An antibody Fv against ribosomal protein uL29

The target was large ribosomal subunit protein uL29 from Candidatus Jorgensenbacteria: MKKKDLHAYREKPIPEIEKEIRESRARLEVLTFDLAGGKVKNIREVRAVKKTIAQLLTLRQARGGGGEQH

The starting heavy and light variable domains were: VH: QVQLQQSGAELARPGASVKLSCKASGYLFFFSYIQWLKQRPGQGLEWIGAISLYDDSTKFTQKFKDKATLTADKSSTTAYMQLSSLASEDSAVYYCARSWPTVYYFEYWGQGTTLTVSS VL: QAVVTQESALTTSPGETVTLTCRSSTGAITTGQYANWVQEKPDHLFTGLIGGTSNRLPGVPARFSGSLIGDKAALIITGAQTEDEAIYFCALEYNDLQVFGGGTKLTVL

The predicted pose of the binder on its target:
Amino acid sequence: MKKKDLHAYREKPIPEIEKEIRESRARLEVLTFDLAGGKVKNIREVRAVKKTIAQLLTLRQARGGGGEQH
Amino acid sequence: QVQLQQSGAELARPGASVKLSCKASGYLFFFSYIQWLKQRPGQGLEWIGAISLYDDSTKFTQKFKDKATLTADKSSTTAYMQLSSLASEDSAVYYCARSWPTVYYFEYWGQGTTLTVSS
Amino acid sequence: QAVVTQESALTTSPGETVTLTCRSSTGAITTGQYANWVQEKPDHLFTGLIGGTSNRLPGVPARFSGSLIGDKAALIITGAQTEDEAIYFCALEYNDLQVFGGGTKLTVL
Repeated sequence: MKKKDLHAYREKPIPEIEKEIRESRARLEVLTFDLAGGKVKNIREVRAVKKTIAQLLTLRQARGGGGEQH
Repeated sequence: QVQLQQSGAELARPGASVKLSCKASGYLFFFSYIQWLKQRPGQGLEWIGAISLYDDSTKFTQKFKDKATLTADKSSTTAYMQLSSLASEDSAVYYCARSWPTVYYFEYWGQGTTLTVSS
Repeated sequence: QAVVTQESALTTSPGETVTLTCRSSTGAITTGQYANWVQEKPDHLFTGLIGGTSNRLPGVPARFSGSLIGDKAALIITGAQTEDEAIYFCALEYNDLQVFGGGTKLTVL
């Protein structure tokens, strides 16, 4: 997720951020299944989804008042 | 949740081009794809192709590779399909549909855009 | 190139279980084709029912289920209702492309 998009997510309700994390993890599972099944997939999408999950987890942690560490 | 709003009906002459739009509103998964489908009167559905809203990558059925061009505007969450070199067989209702993030490729549908190609 | 084949029409009665099938010209359908089921009601009202062979979309009644049966994908309606009268499309993925079947017209008498 690029800096502009991540900035837009700072103002979103926590439930929306959590929904995006769940959807991104579900998408990563499908992409991983396709790779294991021998389908040549866009590796850039795999990397982009992983990066987005990490970015959103960091954003959620910062808004949770710093009590939740990872 | 997600709503897909398509552009209005189009009337075109043979040989012309048209550009159809599909605007997504509400919650939209960041890595969403917009699918495009064709339905001729009294016929079933034909899959045209898809575009990713996050990186603009496209996929097409072979039949439509030289007929259709897919683009997207991420800032307005709008996908576009341009149909070129129009002929009478291009007269149809065209649908957009959104992929759910796992394996639900056709969860939410637009209302359709009717294209009529006549001389 | 692949052809997806469905029954052209089926008739059932309220309360009965009906099974709609989807066959691939390339061989047995696996989970790797991510079978989808879509309902078309009058005035071109399209609604997704099932994705990824068996995953019911949110808000879809529990009487709809999807599975693989033998070499085919199946949509099973357990306890059909009169409002289930519609056209049902199957879609299968081949090499990241989608192919739709011709649709099954379900009549509920």

The site was mostly helical, with charged target residues such as Glu20, Glu23, Arg27 and Glu45 lying among nonpolar ones such as Val30, Phe33 and Val49. The heavy chain covered most of it, while the light chain reached from Phe33 to Lys41. Numbering is sequential along each chain. All structures and binding outcomes here were computed, and none was measured.

Each step mutated the best design so far, called the template. The first changed heavy tyrosine 54 to tryptophan. The tyrosine had packed against target Glu45 and hydrogen bonded to it. Versus the template, the mutant was predicted to bind better, and it was carried forward. Trp54 gave up the hydrogen bond but lay across target Arg44, Glu45 and Ala48, and heavy Asp55 gained a salt bridge to Arg44. The broader ring probably covered more of the helix.

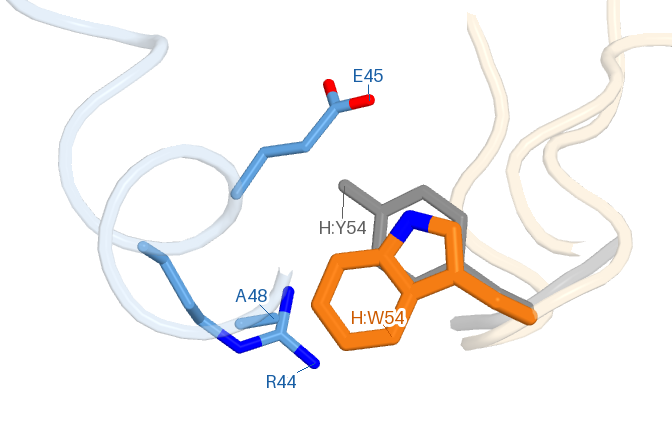
Heavy tyrosine 54 to tryptophan beside target Arg44, Glu45 and Ala48, with the old side chain gray, the new one orange and target residues blue. These views use one predicted model apiece and draw its polar contacts as dashes; the text goes by what most predictions agree on, which may be fewer bonds.

The second step changed heavy phenylalanine 30 to tryptophan. Phe30 had rested on target Met1 and Asp5, its backbone hydrogen bonded to Glu20. Predicted affinity fell sharply, and the template stayed. The complex could not be placed reliably, so the cause was unclear.

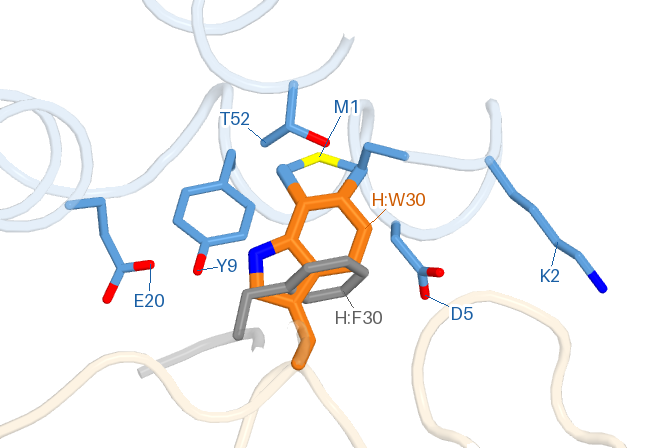
Heavy phenylalanine 30 to tryptophan, with target Met1, Lys2, Asp5, Tyr9, Glu20 and Thr52.

Next came light tyrosine 34 to phenylalanine. Tyr34 had lain against target Val30, Phe33 and Asp34, hydrogen bonding to the aspartate. In the modelling, the mutation appeared to compromise binding and was dropped. Phe34 sat against target Lys39 instead, and light Glu93 lost its salt bridge to that lysine. Without its hydroxyl, the ring may have settled in a less favorable place.

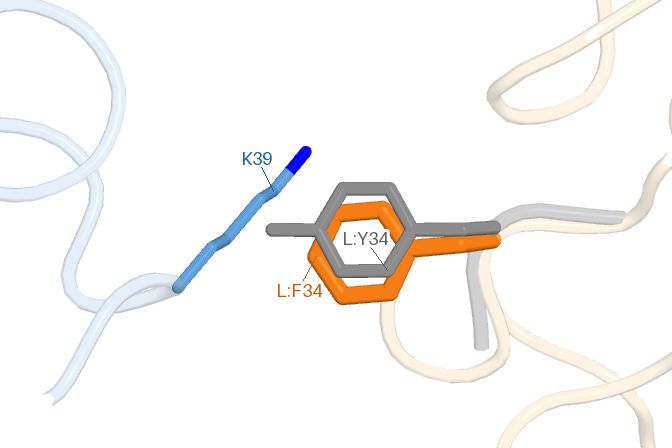
Light tyrosine 34 to phenylalanine near target Lys39, with the old binder laid onto the new pose.

The fourth step changed heavy proline 101, which had packed against target Arg27, to alanine. The mutant was predicted to bind about as well as the template, which was retained. Alanine only grazed Arg27, suggesting that this packing contributed little.

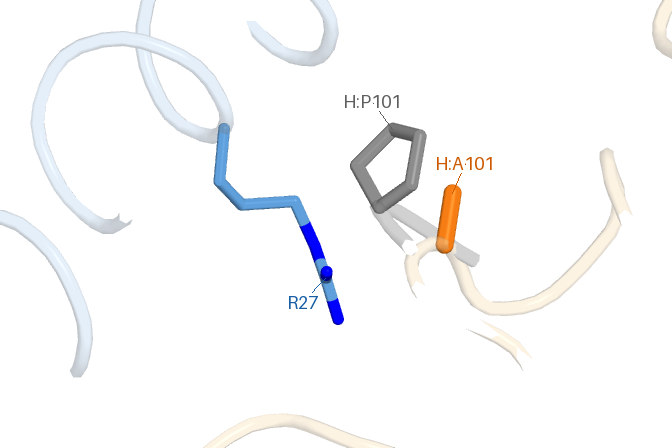
Heavy proline 101 to alanine near target Arg27, with the old binder laid onto the new pose.

The fifth changed heavy leucine 28, in faint contact with target Glu20, to phenylalanine. Predicted affinity was roughly flat, and the mutation was set aside. The ring merely brushed target Tyr9 and Glu20, probably too distant for its size to matter.

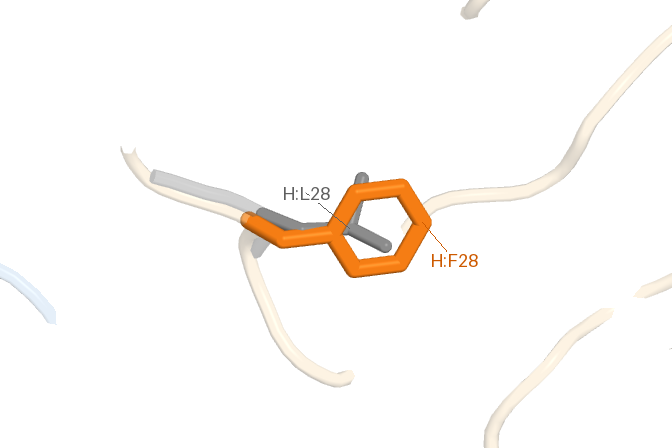
Heavy leucine 28 to phenylalanine, with no target residue close enough to be drawn.

The sixth step changed heavy tryptophan 100 to glycine. The tryptophan had both packed against and hydrogen bonded to target Glu23. By the calculation, the mutation appeared to boost binding, and it joined Trp54 in the template. The backbones of heavy Gly100 and Phe31 now hydrogen bonded to target Arg27. Removing the bulky side chain may have let the main chain approach the arginine, a good donor for carbonyl oxygens.

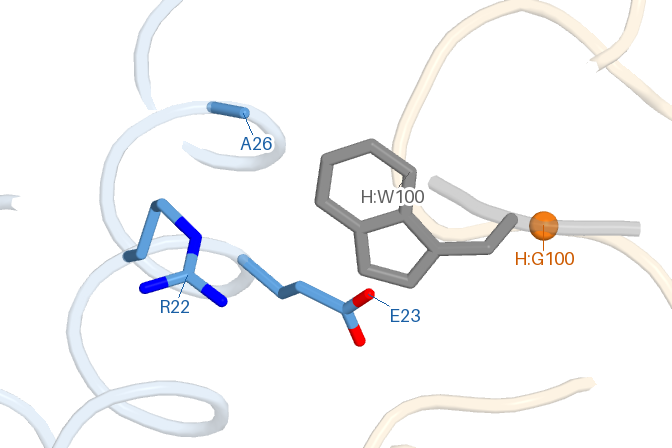
Heavy tryptophan 100 to glycine, with target Arg22, Glu23 and Ala26.

Heavy threonine 102 to glutamine followed. Thr102 had sat against target Ala26 and Val30. Compared with the template, the mutant was expected to bind about equally well and was not kept. Glutamine made only slight contact with Val30, so close packing on this nonpolar patch seemed dispensable.

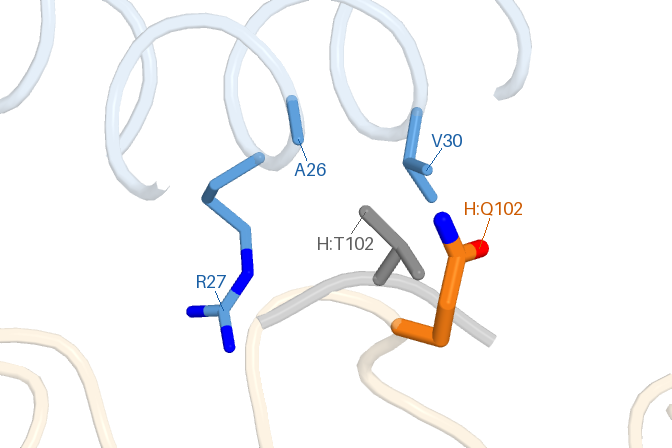
Heavy threonine 102 to glutamine, with target Ala26, Arg27 and Val30.

The eighth step tried heavy proline 101 to alanine on the Gly100 template, where the proline packed against target Glu23 and its backbone bonded to Arg27. Predicted affinity hardly moved, and the template stood. Alanine preserved both interactions, although heavy Tyr27 lost a hydrogen bond to Glu23. The proline ring was apparently unnecessary.

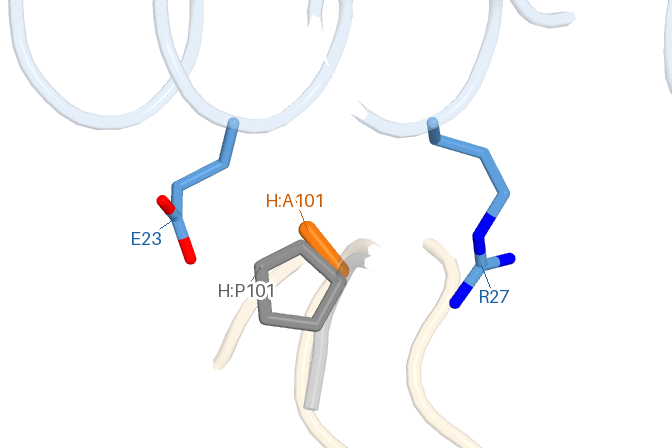
Heavy proline 101 to alanine, with target Glu23 and Arg27.

The ninth combined heavy leucine 28 to phenylalanine, phenylalanine 29 to tyrosine, proline 101 to glycine and threonine 102 to glutamine. Leu28 had skimmed target Tyr9 and Glu20, and Phe29 had spanned Glu20, Glu23, Ser24 and Arg27. Pro101 had engaged Glu23 and Arg27, and Thr102 had met Ala26 and Val30. In the modelling, the set appeared to weaken binding and was discarded.

Tyr29 kept its packing and added a hydrogen bond to target Ser24, Gly101 bonded to Glu23 through its backbone, and Phe28 and Gln102 made only glancing contact. The backbone bonds to Arg27 disappeared, as did the bond from heavy Tyr27 to Glu23. Adjacent glycines may have loosened the loop, but no single mutation could be blamed.

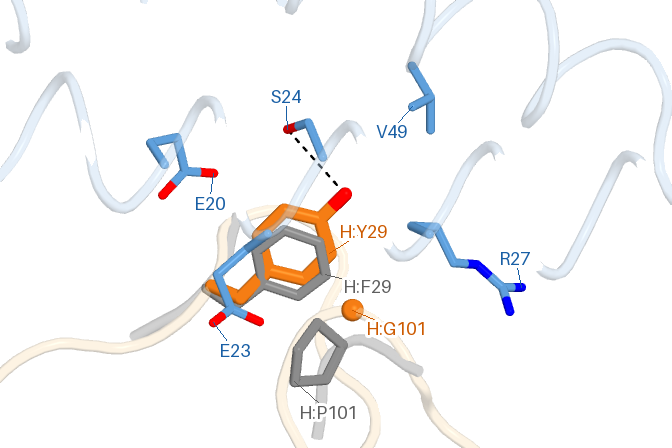
Heavy phenylalanine 29 to tyrosine and proline 101 to glycine, with target Glu20, Glu23, Ser24, Arg27 and Val49.

The tenth step changed heavy phenylalanine 29, lying across target Glu20, Glu23, Ser24 and Arg27, to leucine. Versus the template, the mutant was predicted to bind far worse and was rejected. Leucine reached only Glu23. Heavy Tyr27 also lost its hold on Glu23, and heavy Phe31 its backbone bond to Arg27. The flat ring had probably both covered the helix and held its neighbors in position.

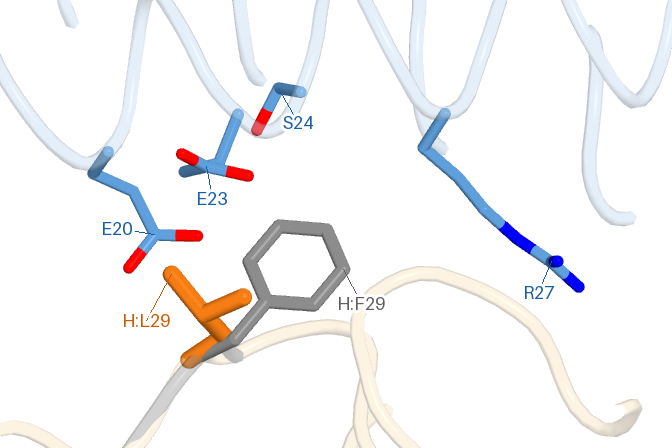
Heavy phenylalanine 29 to leucine, with target Glu20, Glu23, Ser24 and Arg27.

The eleventh combined heavy leucine 28 to phenylalanine, phenylalanine 30 to tryptophan, leucine 53 to arginine and proline 101 to alanine. Leu28 had grazed target Tyr9 and Glu20, while Phe30 had packed on Met1, Asp5 and Tyr9 with a backbone bond to Glu20. Leu53 had no steady contact, and Pro101 had engaged Glu23 and Arg27. Predicted affinity went up, and all four mutations entered the template.

Trp30 held target Met1, Asp5 and Glu20, Phe28 remained peripheral, Arg53 brushed Tyr9, and Ala101 packed on Glu23. The backbone bonds from heavy residues 100 and 101 to Arg27 were lost, along with the heavy Tyr27 bond to Glu23 and the heavy Lys74 salt bridge to Asp5. These contacts did not explain the gain, and no mutation could be credited alone. Trp30 had fared badly in the second step, so its effect seemed to depend on its surroundings.

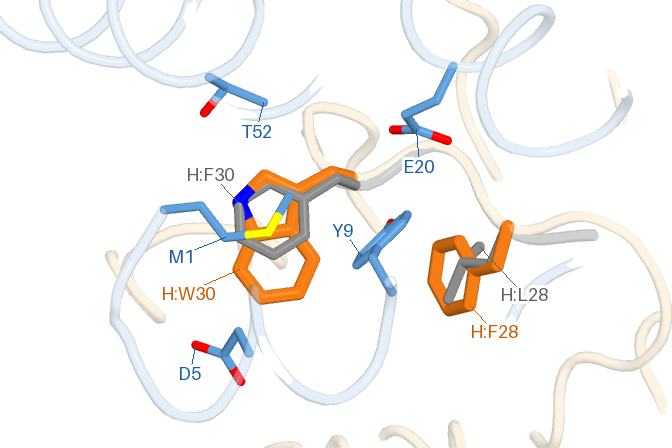
Heavy phenylalanine 30 to tryptophan and leucine 28 to phenylalanine, with target Met1, Asp5, Tyr9, Glu20 and Thr52.

The twelfth step combined heavy tryptophan 30 to phenylalanine and aspartate 55 to glycine with light tyrosine 34 to phenylalanine and aspartate 96 to threonine. Trp30 had contacted target Met1, Asp5 and Glu20, and Asp55 had paired with Arg44. Tyr34 had covered Val30, Phe33 and Asp34, and Asp96 had leaned on Lys41. By the calculation, the set appeared to compromise binding severely and was dropped. No dependable pose emerged. Removing acids near basic target residues may have contributed, but the mutations could not be separated.

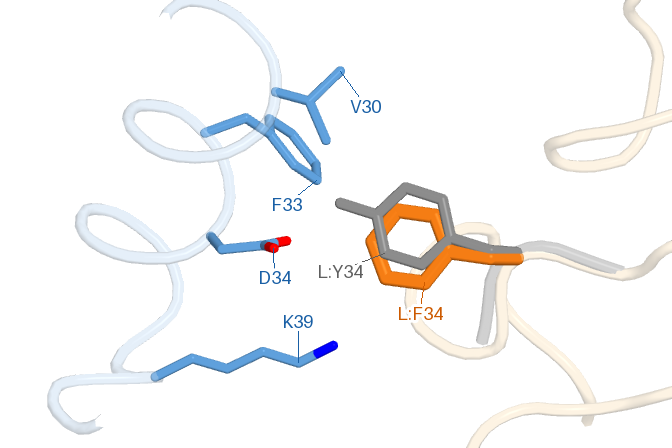
Light tyrosine 34 to phenylalanine, with target Val30, Phe33, Asp34 and Lys39, the variant laid onto the earlier design's pose.

Heavy tyrosine 27 to arginine came next. Tyr27 had stretched along target Glu16, Lys19, Glu20 and Glu23, hydrogen bonding to Glu20. The mutant was predicted to bind far worse than the template, which stayed. Its placement on the target was uncertain. Although arginine might seem suited to glutamates, this surface probably favored a rigid ring resting on their aliphatic stems.

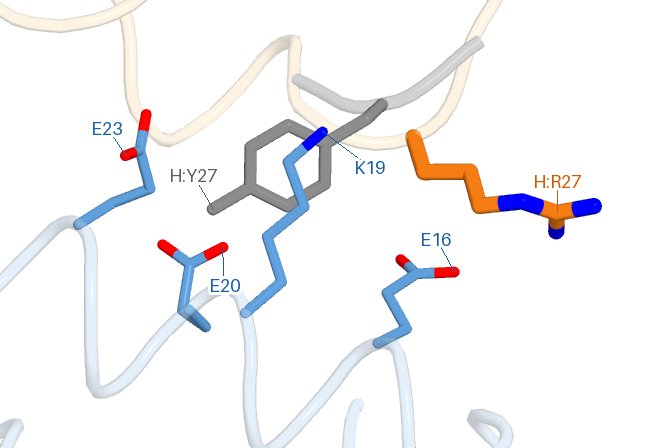
Heavy tyrosine 27 to arginine, with target Glu16, Lys19, Glu20 and Glu23, the variant laid onto the earlier design's pose.

The fourteenth step changed light tyrosine 34 to asparagine, at the position that packed on target Val30, Phe33 and Asp34 and bonded to the last. Predicted affinity stayed about level, and the template was unchanged. Asn34 only brushed target Lys39. The tyrosine's contacts therefore seemed expendable, and their loss alone could not explain the earlier result with phenylalanine.

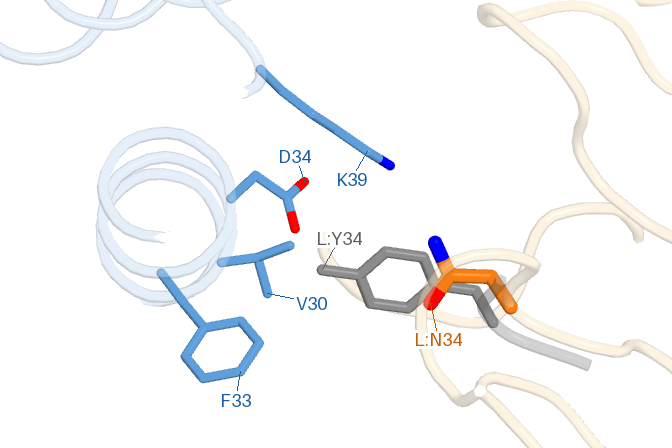
Light tyrosine 34 to asparagine, with target Val30, Phe33, Asp34 and Lys39.

The fifteenth changed light glutamate 93, salt bridged to target Lys39, to serine. In the modelling, the mutation appeared to be neutral and was not adopted. Serine made no lasting contact and light Tyr34 lost its packing, while heavy Lys74 regained its salt bridge to target Asp5. Either that compensated, or these light chain contacts mattered little.

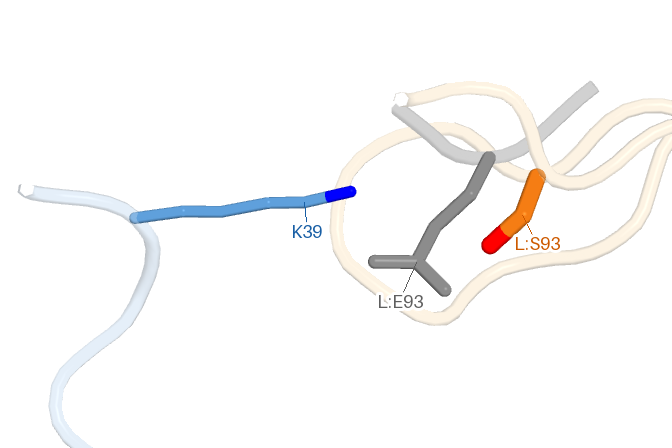
Light glutamate 93 to serine, with target Lys39.

The best design came from the eleventh step, with a confidently modelled interface and far better predicted binding than the start. It carried heavy Phe28, Trp30, Arg53, Trp54, Gly100 and Ala101, with the light chain unchanged: VH: QVQLQQSGAELARPGASVKLSCKASGYFFWFSYIQWLKQRPGQGLEWIGAISRWDDSTKFTQKFKDKATLTADKSSTTAYMQLSSLASEDSAVYYCARSGATVYYFEYWGQGTTLTVSS VL: QAVVTQESALTTSPGETVTLTCRSSTGAITTGQYANWVQEKPDHLFTGLIGGTSNRLPGVPARFSGSLIGDKAALIITGAQTEDEAIYFCALEYNDLQVFGGGTKLTVL

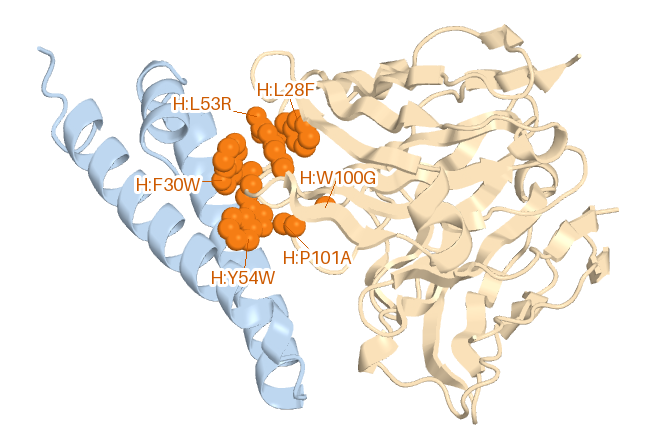
The final complex, with the target pale blue, the binder pale orange and side chains that differ from the start as orange spheres.

Overall, the predictions favored heavy chain aromatics laid along the target's helices: Tyr27 and Phe29 over the stretch from Glu16 to Arg27, and Trp54 over Arg44, Glu45 and Ala48, with Asp55 pairing alongside. Heavy Phe31 covered target Ala48, Val49 and Thr52 but was never varied. Glycine was preferred to tryptophan at heavy 100, while heavy 28, 101 and 102 and light 93 tolerated the single mutations tried. Light 34 accepted tyrosine or asparagine. The predictions argued against arginine at heavy 27, leucine at heavy 29 and phenylalanine at light 34, and supported tryptophan at heavy 30 only in combination with other mutations.